A minibinder against a GGDEF domain-containing protein from Solicola gregarius

An arginine stands out on one helix of this target, a GGDEF domain-containing protein from Solicola gregarius. Its long, charged side chain borders a patch of valine, leucine and isoleucine, where a 70-residue minibinder lays its first helix.

Target sequence: MQQLADLDPLTGLLRRGAFLAYIQDDLDLVRRRTSMPSLAMLDLDGFKEINDTIGHSAGDAVLARLAQAWTTGVRNGDVLGRYGGDEFALYMPNTSIADAYAVLRRLEQVHPDVTWSAGVTEWHGEPLGEWIERTDRAMYEDKRTRRGEAAS

Starting binder: NPETREEKIKKYRFIAFAIGSLLIAAQDKLISYIENGGTDEDLLKIAQLIENAEKNVEKADAVLAEILAM

Predicted complex (target, then binder):
Amino acid sequence: MQQLADLDPLTGLLRRGAFLAYIQDDLDLVRRRTSMPSLAMLDLDGFKEINDTIGHSAGDAVLARLAQAWTTGVRNGDVLGRYGGDEFALYMPNTSIADAYAVLRRLEQVHPDVTWSAGVTEWHGEPLGEWIERTDRAMYEDKRTRRGEAAS
Amino acid sequence: NPETREEKIKKYRFIAFAIGSLLIAAQDKLISYIENGGTDEDLLKIAQLIENAEKNVEKADAVLAEILAM
Repeated sequence: MQQLADLDPLTGLLRRGAFLAYIQDDLDLVRRRTSMPSLAMLDLDGFKEINDTIGHSAGDAVLARLAQAWTTGVRNGDVLGRYGGDEFALYMPNTSIADAYAVLRRLEQVHPDVTWSAGVTEWHGEPLGEWIERTDRAMYEDKRTRRGEAAS
Repeated sequence: NPETREEKIKKYRFIAFAIGSLLIAAQDKLISYIENGGTDEDLLKIAQLIENAEKNVEKADAVLAEILAM
């Protein structure tokens, strides 16, 4: 029962609340680490258009397939969550921002036909809510840059 | 603003990925039905996934035709 409440039934990944609770517990235990943890937020490009065009069952199948593949592709200790409808989050303990980008490049190569925008940040010791917001802003900026809407 | 040829190719590839994802879902349900047993309702769900994949092939073909006309 507790594990089922923590998991997204479509993808088997941690739901948003369980994902955040996991990070908070781990951050409370972060002592003597060689590297600070990193966080990535991913937003699938064009997912709304695919759902609108080909139907929600196809979108669901896409999410399930990506989640399964990415769970296999992340390292031991890395934690995936389904953060929203088409948003995924990846917590990478003891991982520099450079190594976090290397993990994301691996995930990109698993299914290169599906692209995403990402925010990737290293924890600076701030409260989790502030870290989440900083990472979300990075993701939003990546979205703007990929669409050619850089600030004028 | 019309889509570029490259944007249409990306769209085509994503539709193809979606077709594959539906077929994988159907296959997984069929394996479960065979190994664990199930009902006629489970068979109908498998058929619906395959039908949805077929409809998406038509959409992929339409996008491909647009690409080839460019």

That arginine is the target's Arg65, and at the start the binder's Phe17, Ser21 and Ile24 all lie against it. Each step edits the incumbent, the best design so far, and is judged against it. All structures and binding changes here are computed, with a model assessing predicted interfaces, and none is measured.

1. Problem: What does histidine in place of Phe17 do in the binder's first helix? Solution: Predicted affinity decreases sharply. Phenylalanine rests against the target's Val62, Arg65, Leu66, His111 and Val114, with a backbone hydrogen bond to Arg65. With histidine, the model cannot place the binder reliably. A smaller, more polar ring probably suits this largely hydrophobic pocket poorly.

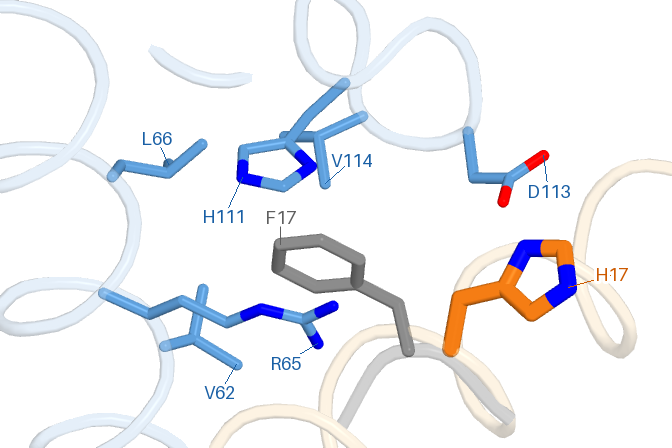
Histidine in place of Phe17, laid onto the earlier pose by the target's Val62, Arg65, Leu66, His111 and Val114, with the old side chain gray, the new one orange and target residues blue. Throughout, dashed lines are the polar contacts of just the one model drawn; the description keeps to bonds found in a majority of the models.

2. Problem: How does alanine in place of Lys55, in the binder's second helix, fare? Solution: It is predicted to be beneficial, and the edit is kept. Neither side chain holds a contact with the target, but the binder's Ala18 now meets the target's Ile54, and its Asn56 hydrogen-bonds to that residue's backbone. Alanine favors helices, so the effect may come through the binder's own shape.

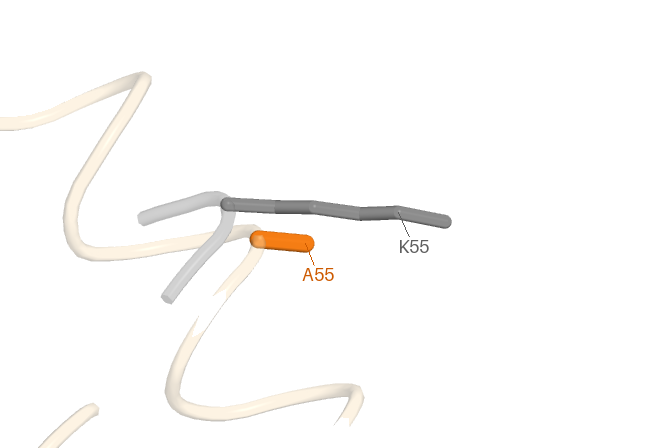
Alanine in place of Lys55, with no target residue near enough to draw.

3. Problem: What follows from lysine in place of Arg13 together with histidine in place of Ile15, both in the first helix? Solution: The pair is predicted to impair binding severely. Lysine keeps the salt bridge to the target's Asp113 but loses arginine's packing there. Histidine touches the target's Thr53 as well as Ile54, which isoleucine already reached. The binder's Phe14 and Phe17 lose the target's Val62 and Val114, respectively. Poorer seating of these rings may explain the drop, but neither edit can be singled out.

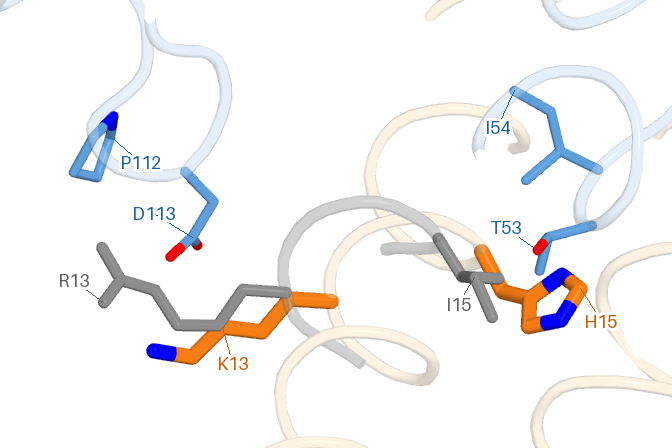
Lysine in place of Arg13 and histidine in place of Ile15, with the target's Thr53, Ile54 and Asp113.

4. Problem: What about alanine in place of Leu49, in the second helix? Solution: Predicted affinity increases, and this becomes the incumbent. Position 49 has no lasting target contact either way, yet the interface shifts. The binder's Lys11 forms a salt bridge with the target's Glu49, Phe14 meets the target's Gly46, and Ala18 moves from the target's Ile54 to Ile50. Hydrogen bonds from the binder's Asn52 and Asn56 disappear. The smaller side chain may let the first helix settle differently.

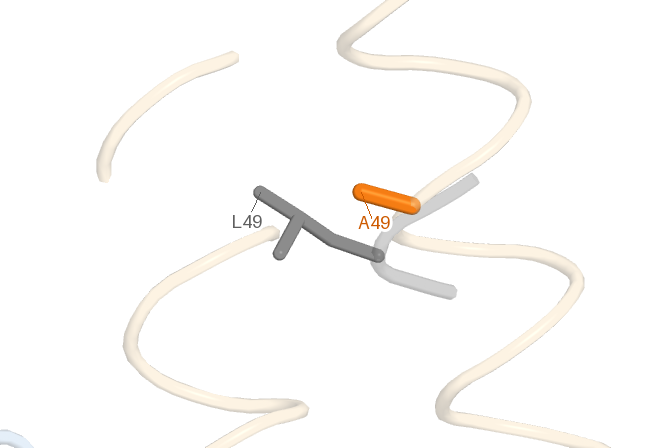
Alanine in place of Leu49, with the old binder laid onto the new pose and no target residue close by.

5. Problem: How does the first helix respond to proline in place of Glu7 and valine in place of Ile19? Solution: Together they are predicted to be deleterious. Glutamate's faint contact with the target's Ala150 goes, and the shorter valine no longer reaches the target's Ile54. The second helix regains some contacts, evidently too little to compensate. Proline may disturb the helix, valine may leave a gap, or both.

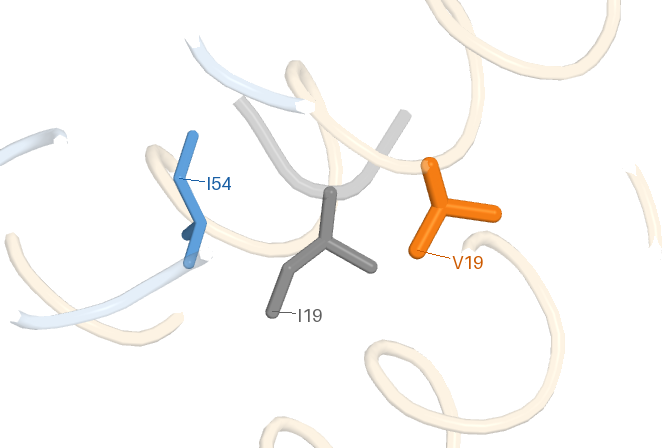
Valine in place of Ile19, beside the target's Ile54.

6. Problem: What comes of arginine in place of Ile15 and threonine in place of Ile31, both in the first helix? Solution: The combination is predicted to improve binding, and both edits go forward. Isoleucine at 15 only grazes the target's Ile50 and Ile54, whereas arginine lies against both and hydrogen-bonds to Thr53. Its long stem can cover hydrophobic surface while its tip finds a polar partner. Position 31 stays off the interface, though its share of the gain is unknown.

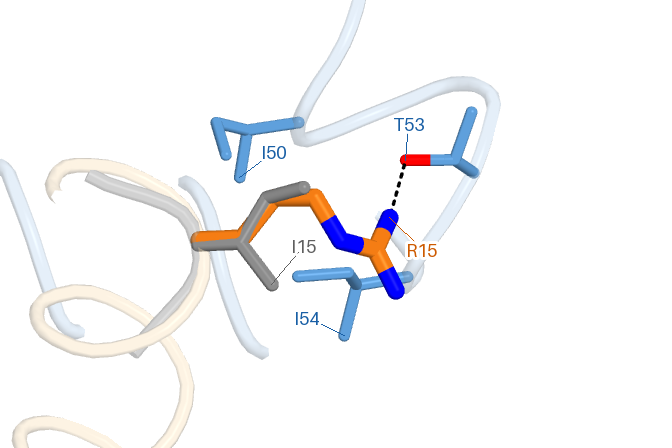
Arginine in place of Ile15, with the target's Ile50, Thr53 and Ile54.

7. Problem: What does arginine in place of Leu30 do, also in the first helix? Solution: It is predicted to be neutral, so the incumbent stays. Neither residue engages the target. The binder's Lys10 is no longer close to the like charge of the target's Arg146, but this brings no evident benefit.

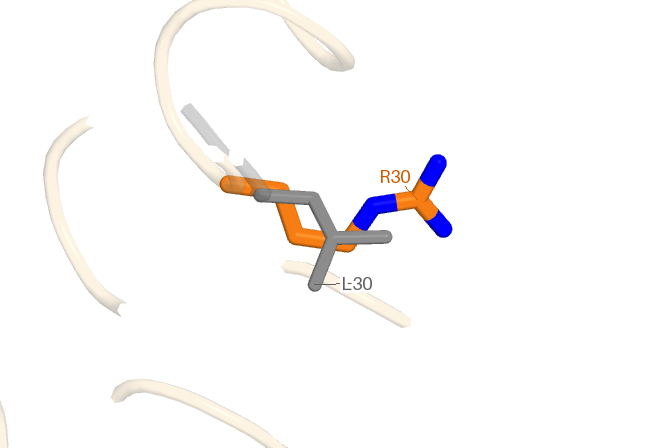
Arginine in place of Leu30, with no target residue within drawing range.

8. Problem: How does tyrosine in place of Asn56 fare in the second helix? Solution: Predicted affinity decreases steeply. Asparagine has no stable contact in the incumbent, while tyrosine leans on the target's Ile54 and hydrogen-bonds to the backbone of Thr53. Meanwhile the binder's Lys10 loses packing on the target's Asp45, Phe14 loses the target's Phe47, and Arg15 loses its bond to Thr53. The bulky ring seems to win its contacts at the first helix's expense.

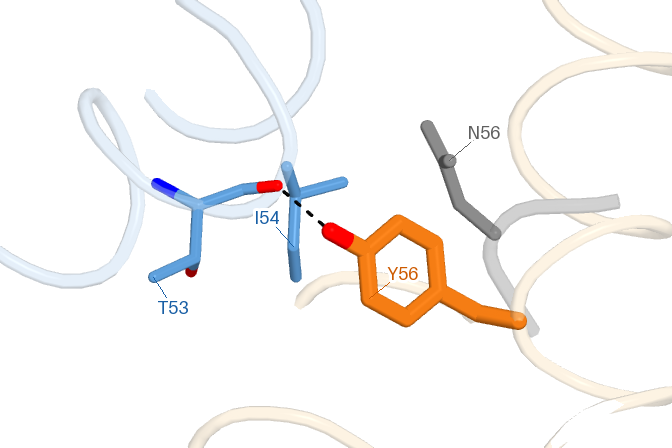
Tyrosine in place of Asn56 near the target's Thr53 and Ile54, with the old binder laid onto the new pose.

9. Problem: What happens with histidine in place of Ala18 and leucine in place of Ile19, neighbors in the first helix? Solution: They are predicted to be strongly deleterious. In the incumbent, alanine sits against the target's Ile50 and isoleucine against its Ile54; the variant has no dependable binding arrangement. A ring may be too large for alanine's space, although this step cannot separate that from the leucine's effect.

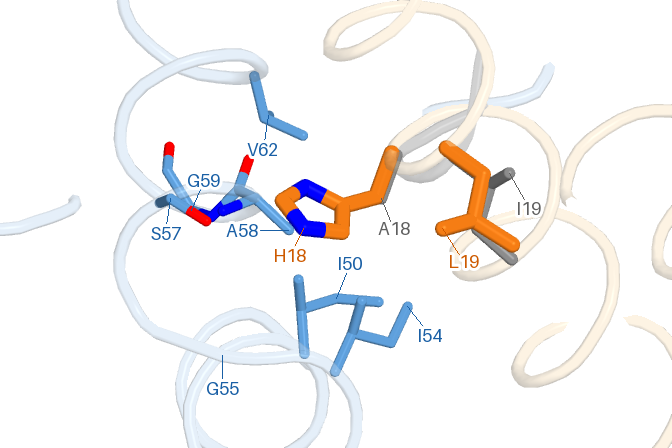
Histidine in place of Ala18 and leucine in place of Ile19, laid onto the earlier pose near the target's Ile50, Ile54, Ala58 and Val62.

10. Problem: What of threonine in place of Ala49, in the second helix? Solution: Predicted affinity is essentially unchanged, and alanine stays. Neither side chain settles against the target. The binder's Arg15 trades its hydrogen bond to the target's Thr53 for a salt bridge with Glu49, which suggests that its tip can use either partner.

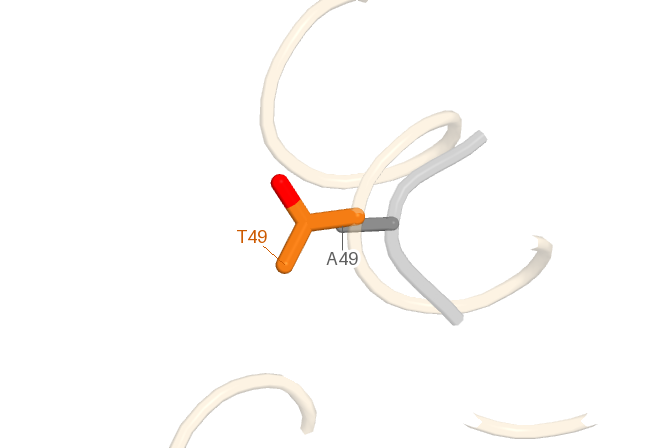
Threonine in place of Ala49, with no target residue near enough to appear.

11. Problem: What results from lysine in place of Arg13 combined with tyrosine in place of Asn56? Solution: A large decrease in affinity is predicted. Lysine touches the target's Asp113 but lacks arginine's salt bridge. Tyrosine again rests on the target's Ile54, and the binder's Arg15 switches from the target's Thr53 to Glu49. Tyrosine alone already gives a large predicted loss, so the lysine's cost remains unclear.

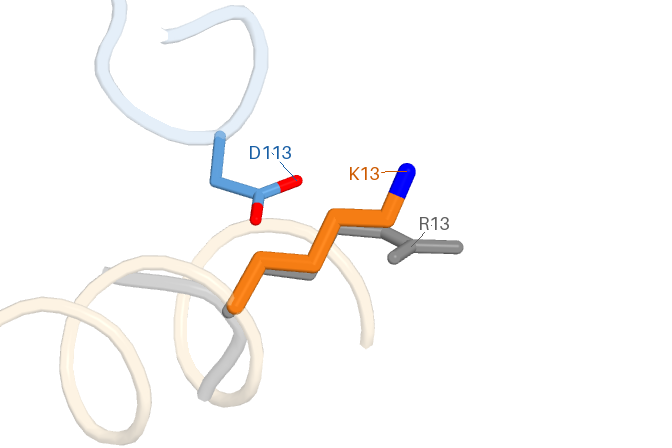
Lysine in place of Arg13, beside the target's Asp113.

12. Problem: How do aspartate in place of Asn1, at the binder's tip, and asparagine in place of Ile24, in its first helix, fare? Solution: They are predicted to impair binding. Position 1 loses a marginal contact with the target's Ala151. Isoleucine at 24 lies against the target's Arg65, which asparagine only brushes. Less hydrophobic cover for that arginine's stem is a plausible cause, though the edits are not tested apart.

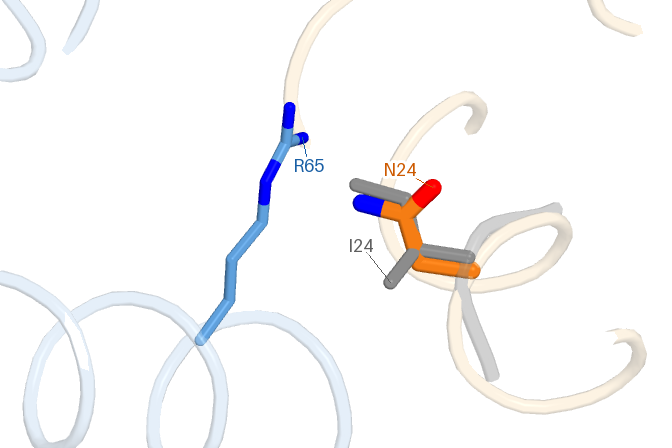
Asparagine in place of Ile24, beside the target's Arg65.

13. Problem: What does valine in place of Arg15 do? Solution: Predicted affinity decreases. Valine scarcely reaches the target's Ile50 and Ile54, and it cannot make arginine's hydrogen bond to Thr53. The binder's Ile19 also loses the target's Ile54, and Lys10 its packing on the target's Asp45. A short, branched side chain seems unable to span this gap.

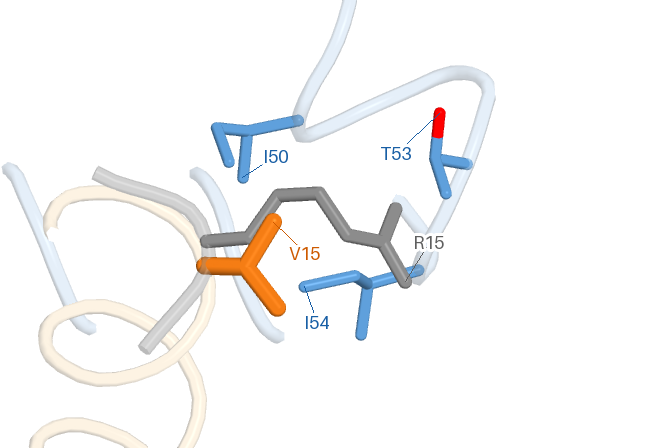
Valine in place of Arg15, with the target's Ile50, Thr53 and Ile54.

14. Problem: And leucine in place of Arg15? Solution: This too is predicted to be deleterious. Leucine does lie against the target's Ile50, Thr53 and Ile54, but the hydrogen bond is gone, and the binder's Phe14 loses the target's Phe47. Taken with valine, this suggests that position 15 benefits from both reach and a polar tip.

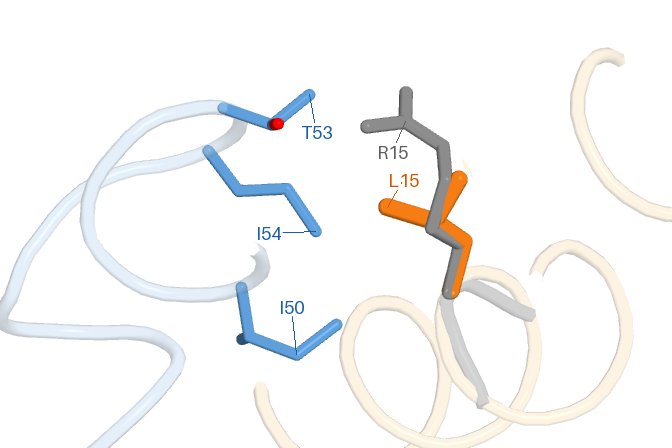
Leucine in place of Arg15, with the target's Ile50, Thr53 and Ile54.

15. Problem: What is the effect of methionine in place of Ala18? Solution: It is predicted to impair binding greatly. Alanine fits against the target's Ile50, while methionine leaves the model with no convincing placement of the binder. Since this flexible, hydrophobic residue fares as poorly as the histidine-bearing pair, size is the likely obstacle.

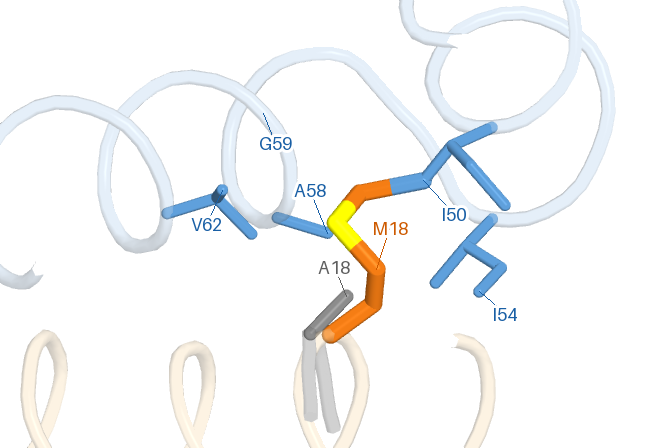
Methionine in place of Ala18, among the target's Ile50, Ile54, Ala58, Gly59 and Val62.

16. Problem: How does aspartate in place of Glu7 fare, early in the first helix? Solution: The edit is predicted to be neutral and is not kept. The shorter acid gives up glutamate's contact with the target's Ala150, so that peripheral contact appears to contribute little.

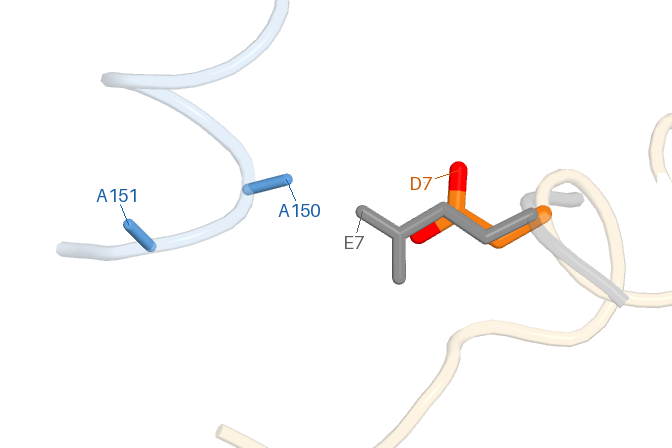
Aspartate in place of Glu7, near the target's Ala150 and Ala151.

17. Problem: What follows from methionine in place of Phe14, in the first helix, with tyrosine in place of Asn56? Solution: Predicted affinity decreases by a wide margin. Phenylalanine touches the target's Gly46, Phe47, Ile50, Val62 and Val114, and methionine retains only Ile50 and Val114. Tyrosine lies on the target's Ile54 and bonds to its backbone, while the binder's Ile19 loses that residue. Methionine seems to fill the pocket less well, but tyrosine could account for the drop by itself.

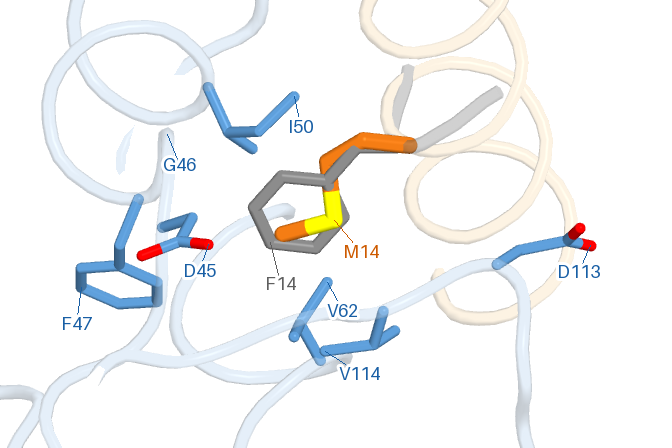
Methionine in place of Phe14, among the target's Gly46, Phe47, Ile50, Val62 and Val114.

The best design overall is the incumbent from step 6, with arginine in place of Ile15, threonine in place of Ile31, and alanine in place of both Leu49 and Lys55. Its predicted affinity is far above that of the starting binder, and its interface is modelled with confidence.

Final binder: NPETREEKIKKYRFRAFAIGSLLIAAQDKLTSYIENGGTDEDLLKIAQAIENAEANVEKADAVLAEILAM

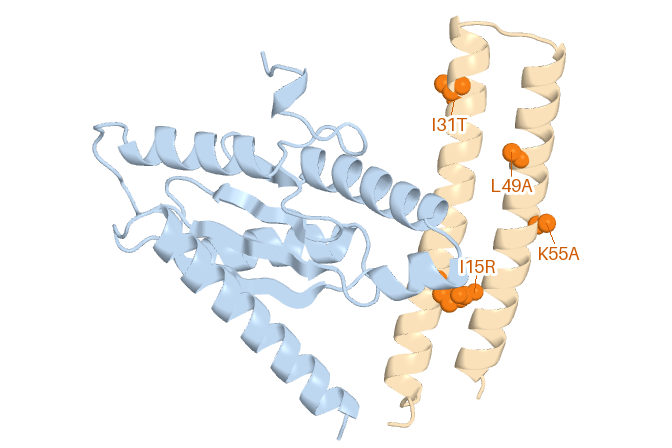
The final complex, with the target pale blue, the binder pale orange and side chains that differ from the start as orange spheres.

What does this target want from a binder? The predictions favor a helix that sets Phe14 and Phe17 into the hydrophobic surface around the target's Ile50, Val62, Leu66 and Val114, with the more direct evidence for Phe17. They favor a small residue at binder position 18, and at 15 a long arginine that crosses the target's Ile50 and Ile54 to reach Thr53 or Glu49.

Around this core, the best design keeps Ile19 against the target's Ile54, Leu22 by the target's Ser57 and Ala58, and Ser21 and Ile24 at the target's Arg65. The binder's Lys10, Lys11 and Arg13 pair with the target's Asp45, Glu49 and Asp113, respectively. None of these binder residues is tested alone, so their individual worth is less certain. Away from the interface, the predictions favor a small side chain at 49 and alanine at 55. They argue against histidine at 17, bulk at 18, valine or leucine at 15, and tyrosine at 56, even though that tyrosine adds contacts of its own.